# Antibody substitutions at a helical patch of type III pantothenate kinase

The surface covered by the binder lay near the N-terminus of type III pantothenate kinase (coaX) from Pseudoalteromonas translucida. It was a largely helical patch with neighbouring loops, where small alanines sat among larger hydrophobic side chains and several polar ones.

Target sequence: MKLLIDVGNTSLKAKLWQNEQVQACDLNNLPWHAITHVIYACVGRSELLNAILAQAAFNSISCFEAKVTKTLGGLTCAYEHFNNLGIDRWLALIASFTLYPNKACIVVDAGTATTIDVLNCDGQHLGGWILPGLDLMTRSLTQNTQRVFDDENTPFTNQLGINTPNGLKNGALVATIGAINQAKPYLNDKNTQIIFAGGYGSLLQQQFKESIFDPMLVIKGLNYWYELDENSNKL

Starting antibody Fv: VH: EVQLVQSGAEVKKPGSSVKVSCKASGGTFSSYAISWVRQAPGQGLEWMGVIIPIFGTANYAQKFQGRVTITADESTSTAYMELSSLRSEDTAVYYCARDYYDRSGYYFDYWGQGTLVTVSS VL: NFMLTQPHSVSESPGKTVTISCTRSSGSIASNYVQWYQQRPGSAPTTVIYEDNQRPSGVPDRFSGSIDSSSNSASLTISGLKTEDEADYYCQSYDSSNHYVVFGGGTKLTVL

The two are predicted to dock like this:
């Protein structure tokens, strides 16, 4: 089985990969004797990641760090300076490309930031947008204005707001929906798949018919990155 | 500031065992590796093994496999080394050391004061 | 496993330069980083060089480390010798094939 590790700015996610499926794991009780590969992506420093890599070495387990490349298999990165693309965005594109072959994709990761990436049916990443995430949108106004306030119990909806918390929350959602809709003209409408990930991915998915929510998209991307990279090195 | 404070000197008979403690303070304990290194009188440094406390399993030098047990207690920030079936050649100063690991390599960045274990008949 | 071989002793006068060698018996010295430790009598070792040639904070720049792939060796060089440099010096490397820490035999530096 493989150990898949995604280190973000604030947290570390670890999952096992076996039988073509993502499985939960407990870092205090990892099955080191059954793990054959550690595949990871890292933004910044993590003492916990370093400990995992050390223990893998003690057990003679090979470790592989995912990197952005200009091309991988049939997938092509839009960025001229491809290393400037966030590794999490690249992994989400790899997963979308692998899971939805021959489909155009709009890939939305709704975390601390909301990222929107456009992938055509030929495997060409056309570029994308970075927006503040829904919480960051609301906090930016409550922290930087004196008359805007929030109610943590007020939901995000797509309705016009008739009080300040509704206006704030619903405005953030509507702006995000609007940005996603603006990605559609870059693609042929036929066979387009919208794919949501991240903490607010389920909420956004509910606003788009025939869209998919995959909370494990980036983690799956780590496995597919390794499989595609390994096949390239075998040639 | 990281400090490693070890238990006091011990006198032991051949065939017995000794357990030396190493209490860490002033830093993260669970995710840093702790090694045990010994030094016989007038001799060099000899690595015995290592543990990463959060994972709880140790890696031992081949020479000590089967005689040494290295453990850690995260709740007390303390590592332990137990050496069994003691012989006179096990007379040494035993050090704990914190291993600094990054993706590039290892080195010992902090050492305990050492614990003298004397094995005499 | 490989061994790290050091001279048993070296001596030199104050103000001069000394070099202590550390030769790896099998495999390349460049395969893993080499560390150097100083141990004064009755004291625990302290790090003077890590990652071949890096100095920890507080270690004087007259301490330097180097790697020579042609002789398969590492070297610790101490310039401007002071009487306080009189100590035992150990090199250390890591055997990544079995995850074993290897120390050199140690070198006694005498400053006359």
């Amino acid at each position: 089985m493989k150990l898949l590790i995604d280190v973000g700015n604030t947290s570390l996610k670890a999952k096992l990969w076996q039988n073509e499926q993502v499985q939960a794991c407990d870092l205090n009780n990892l099955p080191w004797h059954a793990i054959t590969h550690v595949i990871y992506a890292c933004v910044g420093r993590s003492e916990l990641l370093n400990a995992i890599l050390a223990q893998a070495a003690f057990n003679s387990i090979s470790c592989f760090e995912a990197k952005v490349t200009k091309t991988l298999g049939g997938l092509t990165c839009a960025y001229e300076h491809f290393n400037n693309l966030g590794i999490d965005r690249w992994l989400a594109l790899i997963a979308s490309f692998t899971l939805y072959p021959n489909k155009a994709c709009i890939v939305v990761d709704a975390g601390t930031a909301t990222t929107i990436d456009v992938l055509n049916c030929d495997g060409q990443h056309l570029g994308g947008w970075i927006l503040p995430g829904l919480d960051l949108m609301t906090r930016s106004l409550t922290q930087n204005t004196q008359r805007v306030f929030d109610d943590e119990n007020t939901p995000f909806t797509n309705q016009l707001g008739i009080n300040t918390p509704n206006g704030l929350k619903n405005g953030a959602l509507v702006a995000t929906i609007g940005a996603i809709n603006q990605a559609k003209p870059y693609l042929n409408d036929k066979n387009t798949q919208i794919i949501f990930a991240g903490g607010y991915g389920s909420l956004l998915q509910q606003q788009f018919k025939e869209s998919i929510f995959d909370p494990m998209l980036v983690i799956k991307g780590l496995n597919y990155w390794y499989e595609l990279d390994e096949n390239s090195n075998k040639l | 500031e990281v400090q490693l404070v070890q238990s006091g000197a011990e006198v032991k008979k051949p065939g017995s065992s000794v357990k030396v403690s190493c209490k860490a303070s002033g830093g993260t304990f669970s995710s840093y590796a702790i090694s045990w290194v010994r030094q016989a009188p007038g001799q060099g440094l000899e690595w015995m093994g290592v543990i990463i406390p959060i994972f709880g399993t140790a890696n031992y030098a081949q020479k000590f496999q089967g005689r040494v047990t290295i453990t850690a207690d995260e709740s007390t920030s303390t590592a332990y080394m137990e050496l069994s079936s003691l012989r006179s050649e096990d007379t040494a100063v035993y050090y704990c050391a914190r291993d600094y690991y990054d993706r590039s390599g290892y080195y010992f960045d902090y050492w305990g004061q050492g614990t003298l274990v004397t094995v005499s008949s | 496993n490989f061994m790290l071989t050091q001279p048993h002793s070296v001596s030199e006068s104050p103000g001069k330069t000394v070099t202590i060698s550390c030769t790896r018996s099998s495999g390349s010295i460049a395969s893993n980083y080499v560390q150097w430790y100083q141990q004064r009598p009755g004291s625990a070792p302290t790090t003077v060089i890590y990652e071949d040639n890096q100095r920890p904070s507080g270690v004087p720049d007259r301490f330097s480390g180097s790697i020579d792939s042609s002789s398969n060796s590492a070297s610790l060089t101490i310039s401007g010798l002071k009487t306080e440099d009189e100590a035992d010096y150990y090199c250390q490397s890591y055997d990544s094939s079995n995850h074993y820490v290897v120390f050199g035999g140690g070198t006694k530096l005498t400053v006359l």

Residues were numbered sequentially along each chain, not by an antibody convention. Nothing was measured in a laboratory: structures and outcomes alike were computer predictions. Each mutant was built from, and compared with, the best design so far, called the reference. The first reference was the starting Fv, which could not be placed reliably on the target.

## 1. Heavy-chain p.Ser30Ile + p.Arg103Ser + p.Phe108Leu

Heavy-chain p.Ser30Ile + p.Arg103Ser + p.Phe108Leu came out level with the reference, equally poor in the prediction. CDR-H1 gained a hydrophobic side chain, while CDR-H3 lost a positive charge and an aromatic ring. Neither design had a dependable placement, so contacts could not be compared.

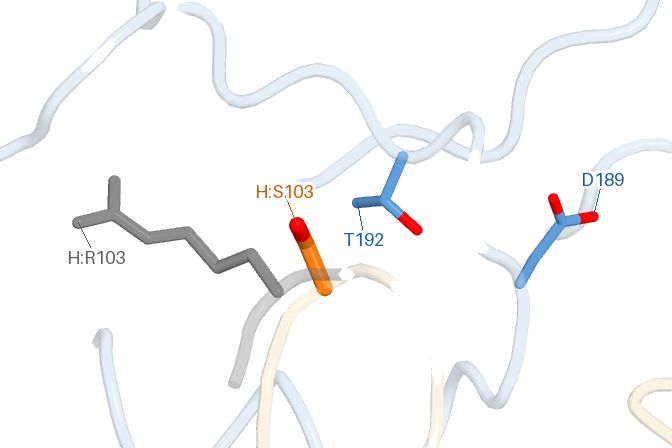
Heavy-chain p.Arg103Ser near target Asp189 and Thr192, with the old binder overlaid on the new pose, the old side chain gray, the new one orange and target residues blue. The close-ups each come from a single predicted structure, whose polar contacts are dashed; the discussion ignores those that don't recur across predictions.

## 2. Heavy-chain p.Phe55Trp + p.Arg103Ser + p.Phe108Leu

Heavy-chain p.Phe55Trp + p.Arg103Ser + p.Phe108Leu fared just as poorly as the reference. Pairing the same CDR-H3 substitutions with a larger ring in CDR-H2 still produced no trustworthy interface.

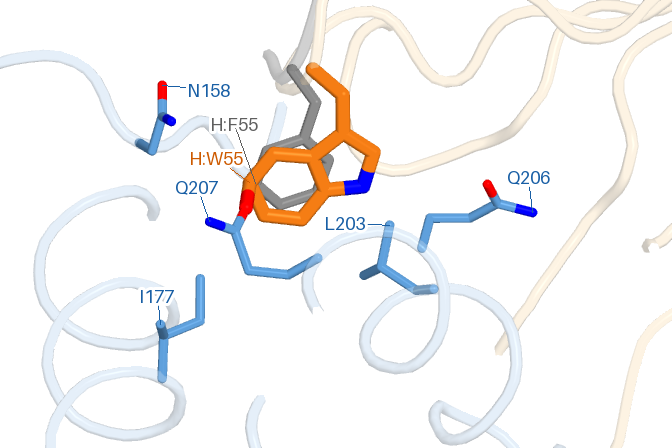
Heavy-chain p.Phe55Trp near target Ile177, Leu203 and Gln206, with the old binder overlaid on the new pose.

## 3. Heavy-chain p.Val50Ile + p.Arg103Ser + p.Phe108Leu

With heavy-chain p.Val50Ile + p.Arg103Ser + p.Phe108Leu, the prediction was again a tie between poor designs. Isoleucine lengthened a branched CDR-H2 side chain, but the placement stayed uncertain. The starting Fv remained the reference.

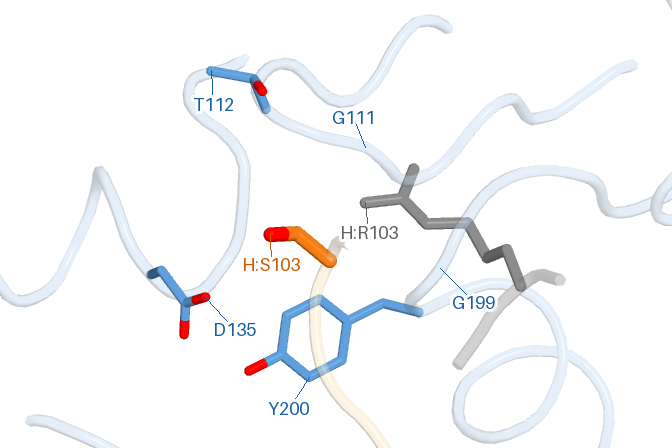
Heavy-chain p.Arg103Ser near target Thr112, Asp135 and Tyr200, with the old binder overlaid on the new pose.

## 4. Heavy-chain p.Arg103Ser + p.Tyr106Trp

Heavy-chain p.Arg103Ser + p.Tyr106Trp came out far ahead in the prediction and became the reference. The Fv now had a credible placement, with heavy-chain Trp106 in CDR-H3 resting against target Phe58. Heavy-chain Ser103 made no consistent contact.

A broad indole ring suits an exposed phenylalanine, since their packing shields nonpolar surface from water. That may have helped, but the substitutions arrived together and neither could take the credit alone. Unlike the earlier mutants, this one also kept heavy-chain Phe108.

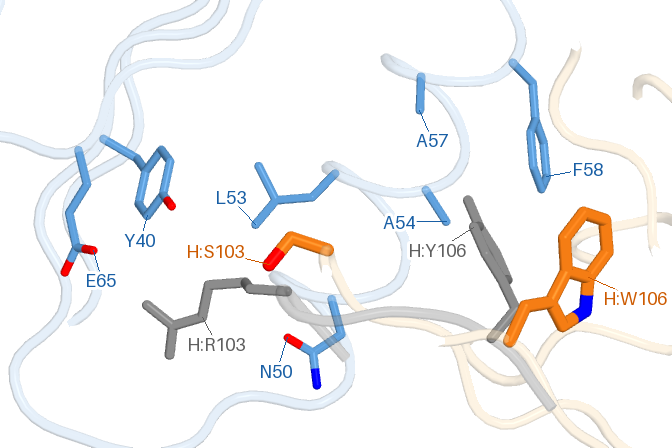
Heavy-chain p.Arg103Ser + p.Tyr106Trp with target residues including Leu53, Ala54, Ala57 and Phe58.

## 5. Heavy-chain p.Val50Trp + p.Trp106Tyr + p.Phe108Leu

The prediction put heavy-chain p.Val50Trp + p.Trp106Tyr + p.Phe108Leu far behind. In the reference, heavy-chain Val50 and Trp106 both lay against target Phe58, whereas the mutant had no reliable placement. Tryptophan may have crowded a space suited to valine, although either accompanying substitution could have contributed.

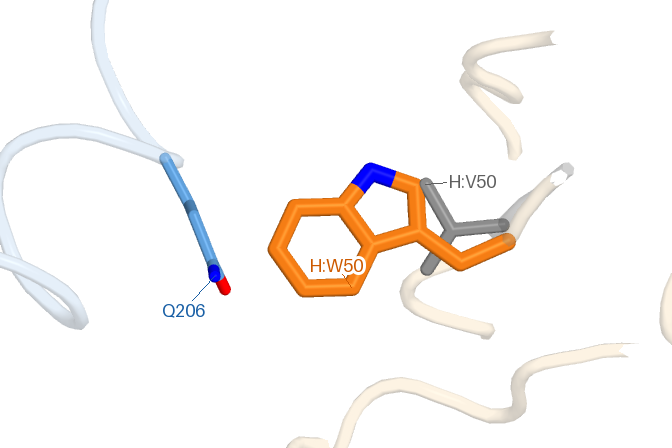
Heavy-chain p.Val50Trp near target Gln206, with the old binder overlaid on the new pose.

## 6. Heavy-chain p.Tyr100Trp + p.Trp106Tyr + p.Phe108Leu

Heavy-chain p.Tyr100Trp + p.Trp106Tyr + p.Phe108Leu also came out far behind, with no dependable interface. Of the replaced CDR-H3 residues, only Trp106 had consistently touched the target, at Phe58. Heavy-chain Tyr100 and Phe108 might have supported the loop's shape, but their contacts offered no explanation.

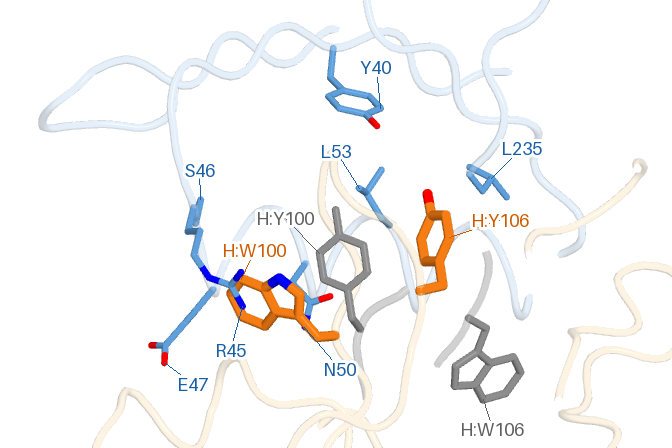
Heavy-chain p.Tyr100Trp + p.Trp106Tyr near target Glu47, Asn50 and Leu53, with the old binder overlaid on the new pose.

## 7. Heavy-chain p.Ser103Phe + p.Ser104Arg + p.Trp106Tyr

Heavy-chain p.Ser103Phe + p.Ser104Arg + p.Trp106Tyr fell slightly behind in the prediction and was not kept. In CDR-H3, Phe103 reached target Leu53, which serine had not, and Tyr106 took over the packing against target Phe58. Heavy-chain position 104 had no lasting contact before or after.

Tryptophan was therefore not essential for a credible placement. The added hydrophobic contact did not bring a net gain, and the contacts left the small loss unexplained.

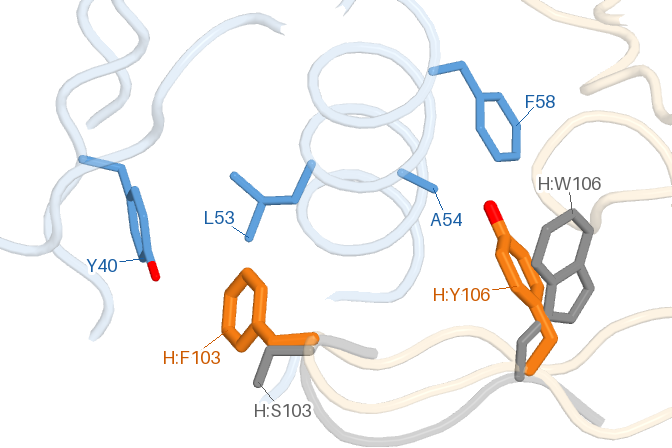
Heavy-chain p.Ser103Phe + p.Trp106Tyr with target Tyr40, Leu53, Ala54 and Phe58.

## 8. Heavy-chain p.Tyr100Arg + p.Trp106Tyr

Heavy-chain p.Tyr100Arg + p.Trp106Tyr left the design far behind, so mutant 4 remained the reference. Heavy-chain Trp106 had packed against target Phe58, but now the whole placement was uncertain. Since mutant 7 had largely tolerated heavy-chain Tyr106, suspicion fell on exchanging the Tyr100 ring for a flexible, charged side chain. This was only an inference, as that ring had made no consistent target contact and mutant 7 carried other changes.

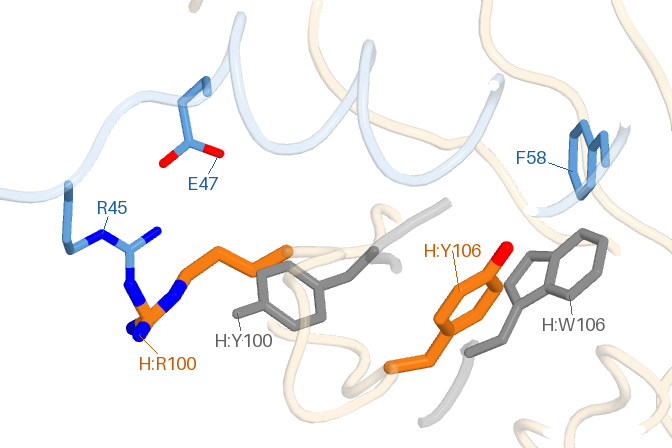
Heavy-chain p.Tyr100Arg + p.Trp106Tyr with target Arg45, Glu47 and Phe58.

## 9. Heavy-chain p.Asp99Ser + p.Ser103Thr + p.Ser104Arg

Heavy-chain p.Asp99Ser + p.Ser103Thr + p.Ser104Arg edged slightly ahead in the prediction, and all three substitutions were carried forward. None of the old residues had held a target contact, and among the new ones only Thr103 grazed target Leu53.

The clearer changes were next door. Heavy-chain Tyr100 gained a hydrogen bond to target Asn50, while heavy-chain Tyr101 and Trp106 gained packing against target Leu53 and Ala54, respectively. Removing a negative charge, adding a positive one and introducing a branched side chain may together have adjusted how CDR-H3 presented its rings to the helix.

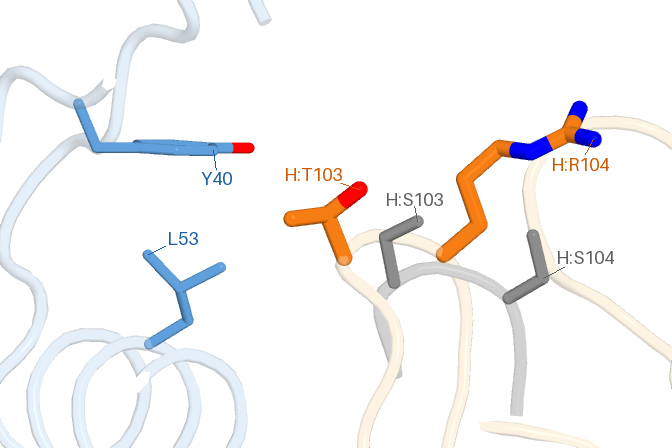
Heavy-chain p.Ser103Thr + p.Ser104Arg with target Tyr40 and Leu53.

## 10. Light-chain p.His99Trp

Light-chain p.His99Trp came out about even with the reference and was not retained. The CDR-L3 histidine had packed against target Ala57. Tryptophan spread across target Ala54, Ala57 and Phe58 and hydrogen-bonded to the Ala57 backbone.

Elsewhere, heavy-chain Ile54 and Phe55 gained packing against target Leu27 and Leu30, respectively, but heavy-chain Trp106 lost target Ala54. The tryptophans may have competed for the same small surface. A wider footprint did not, by itself, improve predicted binding.

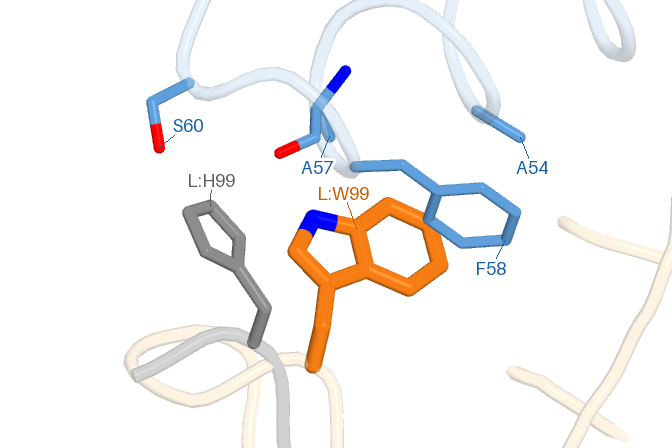
Light-chain p.His99Trp with target Ala54, Ala57, Phe58 and Ser60.

## 11. Heavy-chain p.Trp106Tyr

Heavy-chain p.Trp106Tyr came out ahead in the prediction and became the reference. Tryptophan had covered target Ala54 and Phe58, and tyrosine kept only Phe58. Meanwhile, target Asn28 gained hydrogen bonds with the backbone of heavy-chain Ile54 and with Glu74 in the heavy-chain framework.

The smaller ring may have let the Fv settle closer to that target loop. Because the substitution stood alone, the gain belonged to it, at least in this background. Its presence in mutants 5 to 8 showed how misleading it could be to judge a substitution by the company it kept.

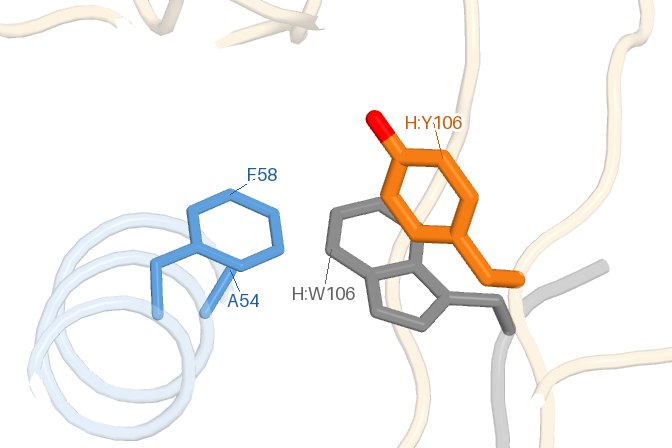
Heavy-chain p.Trp106Tyr with target Ala54 and Phe58.

## 12. Heavy-chain p.Asp102Asn + p.Thr103Arg

Heavy-chain p.Asp102Asn + p.Thr103Arg made little difference to the prediction, and the reference stood. Neither position had a consistent contact in that reference. Heavy-chain Asn102 still had none, while Arg103 only brushed target Glu65, too lightly to suggest a firm salt bridge. The hydrogen bonds to target Asn28 disappeared without an evident net cost, which cautioned against treating them as essential.

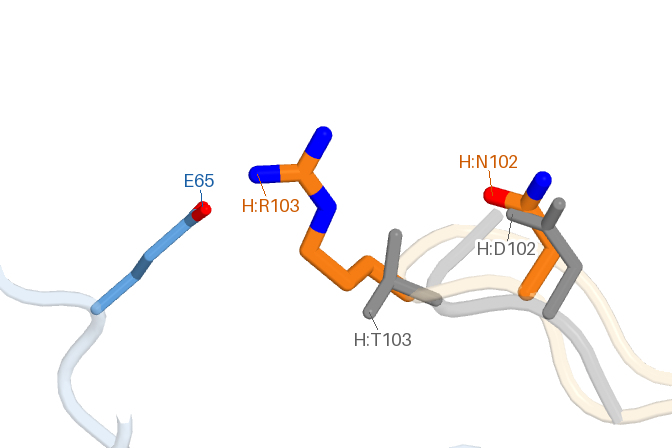
Heavy-chain p.Asp102Asn + p.Thr103Arg with target Glu65.

## 13. Heavy-chain p.Arg104Ser + p.Tyr106Phe

For heavy-chain p.Arg104Ser + p.Tyr106Phe, the result was roughly level, and neither substitution was kept. Heavy-chain Phe106 met target Phe58 as tyrosine had, suggesting that the ring mattered more than its hydroxyl. Heavy-chain position 104 remained without a stable contact. Heavy-chain Ser31 and Ile54 picked up packing against target Leu48 and Leu27, respectively, with no overall benefit.

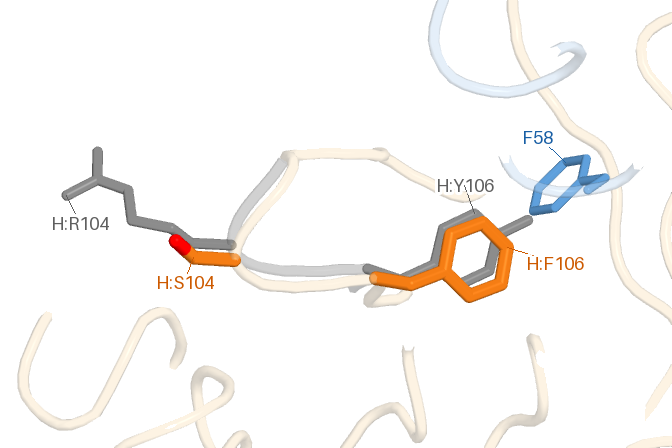
Heavy-chain p.Arg104Ser + p.Tyr106Phe with target Phe58.

## 14. Heavy-chain p.Tyr100Ala + p.Tyr101Phe

Heavy-chain p.Tyr100Ala + p.Tyr101Phe came out behind in the prediction and was dropped. Heavy-chain Phe101 preserved the packing against target Leu53, Ala54 and Ala57, but alanine's methyl group could not replace the hydrogen bond from heavy-chain Tyr100 to target Asn50.

Heavy-chain Tyr32 also lost its hydrogen bond and packing with target Glu47, and the heavy-chain Ile54 backbone let go of target Asn28. Truncating Tyr100 seemed the likelier cause, though the substitutions were not tested separately.

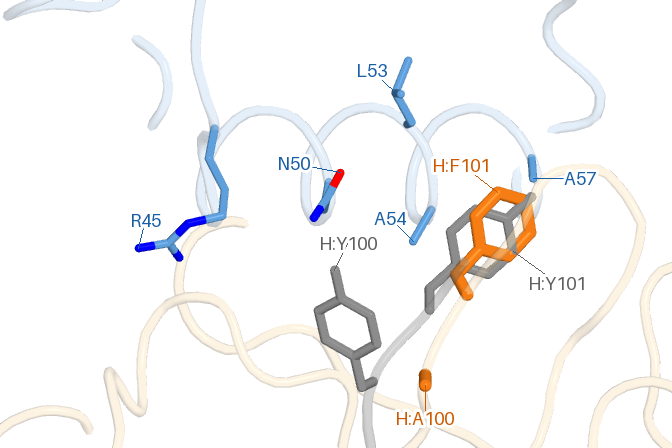
Heavy-chain p.Tyr100Ala + p.Tyr101Phe with target Arg45, Asn50, Leu53, Ala54 and Ala57.

## The resulting design

Mutant 11 was the best overall, far ahead of the start, with an interface predicted at moderate confidence. Its net changes were heavy-chain p.Asp99Ser + p.Arg103Thr + p.Ser104Arg, position 106 having returned to tyrosine. None of these side chains held a steady target contact, so their benefit was presumably indirect.

Final sequence: VH: EVQLVQSGAEVKKPGSSVKVSCKASGGTFSSYAISWVRQAPGQGLEWMGVIIPIFGTANYAQKFQGRVTITADESTSTAYMELSSLRSEDTAVYYCARSYYDTRGYYFDYWGQGTLVTVSS VL: NFMLTQPHSVSESPGKTVTISCTRSSGSIASNYVQWYQQRPGSAPTTVIYEDNQRPSGVPDRFSGSIDSSSNSASLTISGLKTEDEADYYCQSYDSSNHYVVFGGGTKLTVL

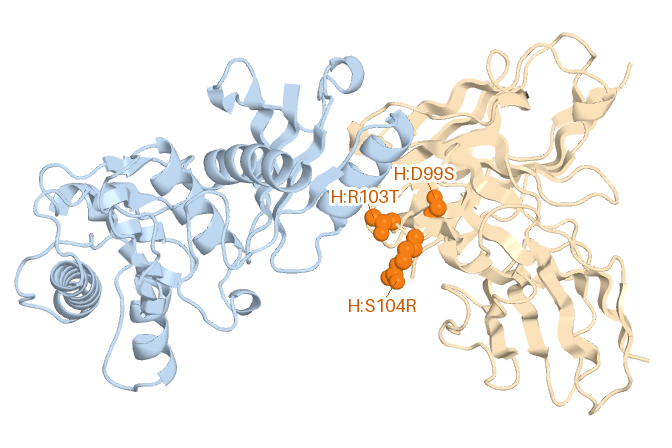
The whole final complex, with the target pale blue, the binder pale orange and the side chains that differ from the start as orange spheres.

## What this target wanted from a binder

The predictions favored hydrophobic cover along the helix. Heavy-chain Val50, Ile52, Asn59 and Tyr106 gathered around target Phe58, and an aromatic ring at heavy-chain position 101 lay over target Leu53, Ala54 and Ala57. Heavy-chain Phe55 covered target Leu30, Trp32, Ala51, Ile52 and Gln55. At heavy-chain position 106, tyrosine was preferred to tryptophan in the final loop, and phenylalanine appeared acceptable.

They also favored hydrogen-bonding partners around that core: heavy-chain Tyr100 for target Asn50, heavy-chain Tyr32 for target Glu47, and light-chain His99 for the target Ala57 backbone. The bonds to target Asn28 seemed more dispensable.

The changes to avoid were replacement of heavy-chain Tyr100, heavy-chain p.Phe108Leu and heavy-chain p.Val50Trp, which appeared only in poor or trailing mutants, though never alone. Overall, the predictions favored keeping the existing rings well positioned over adding bulk to make more contacts.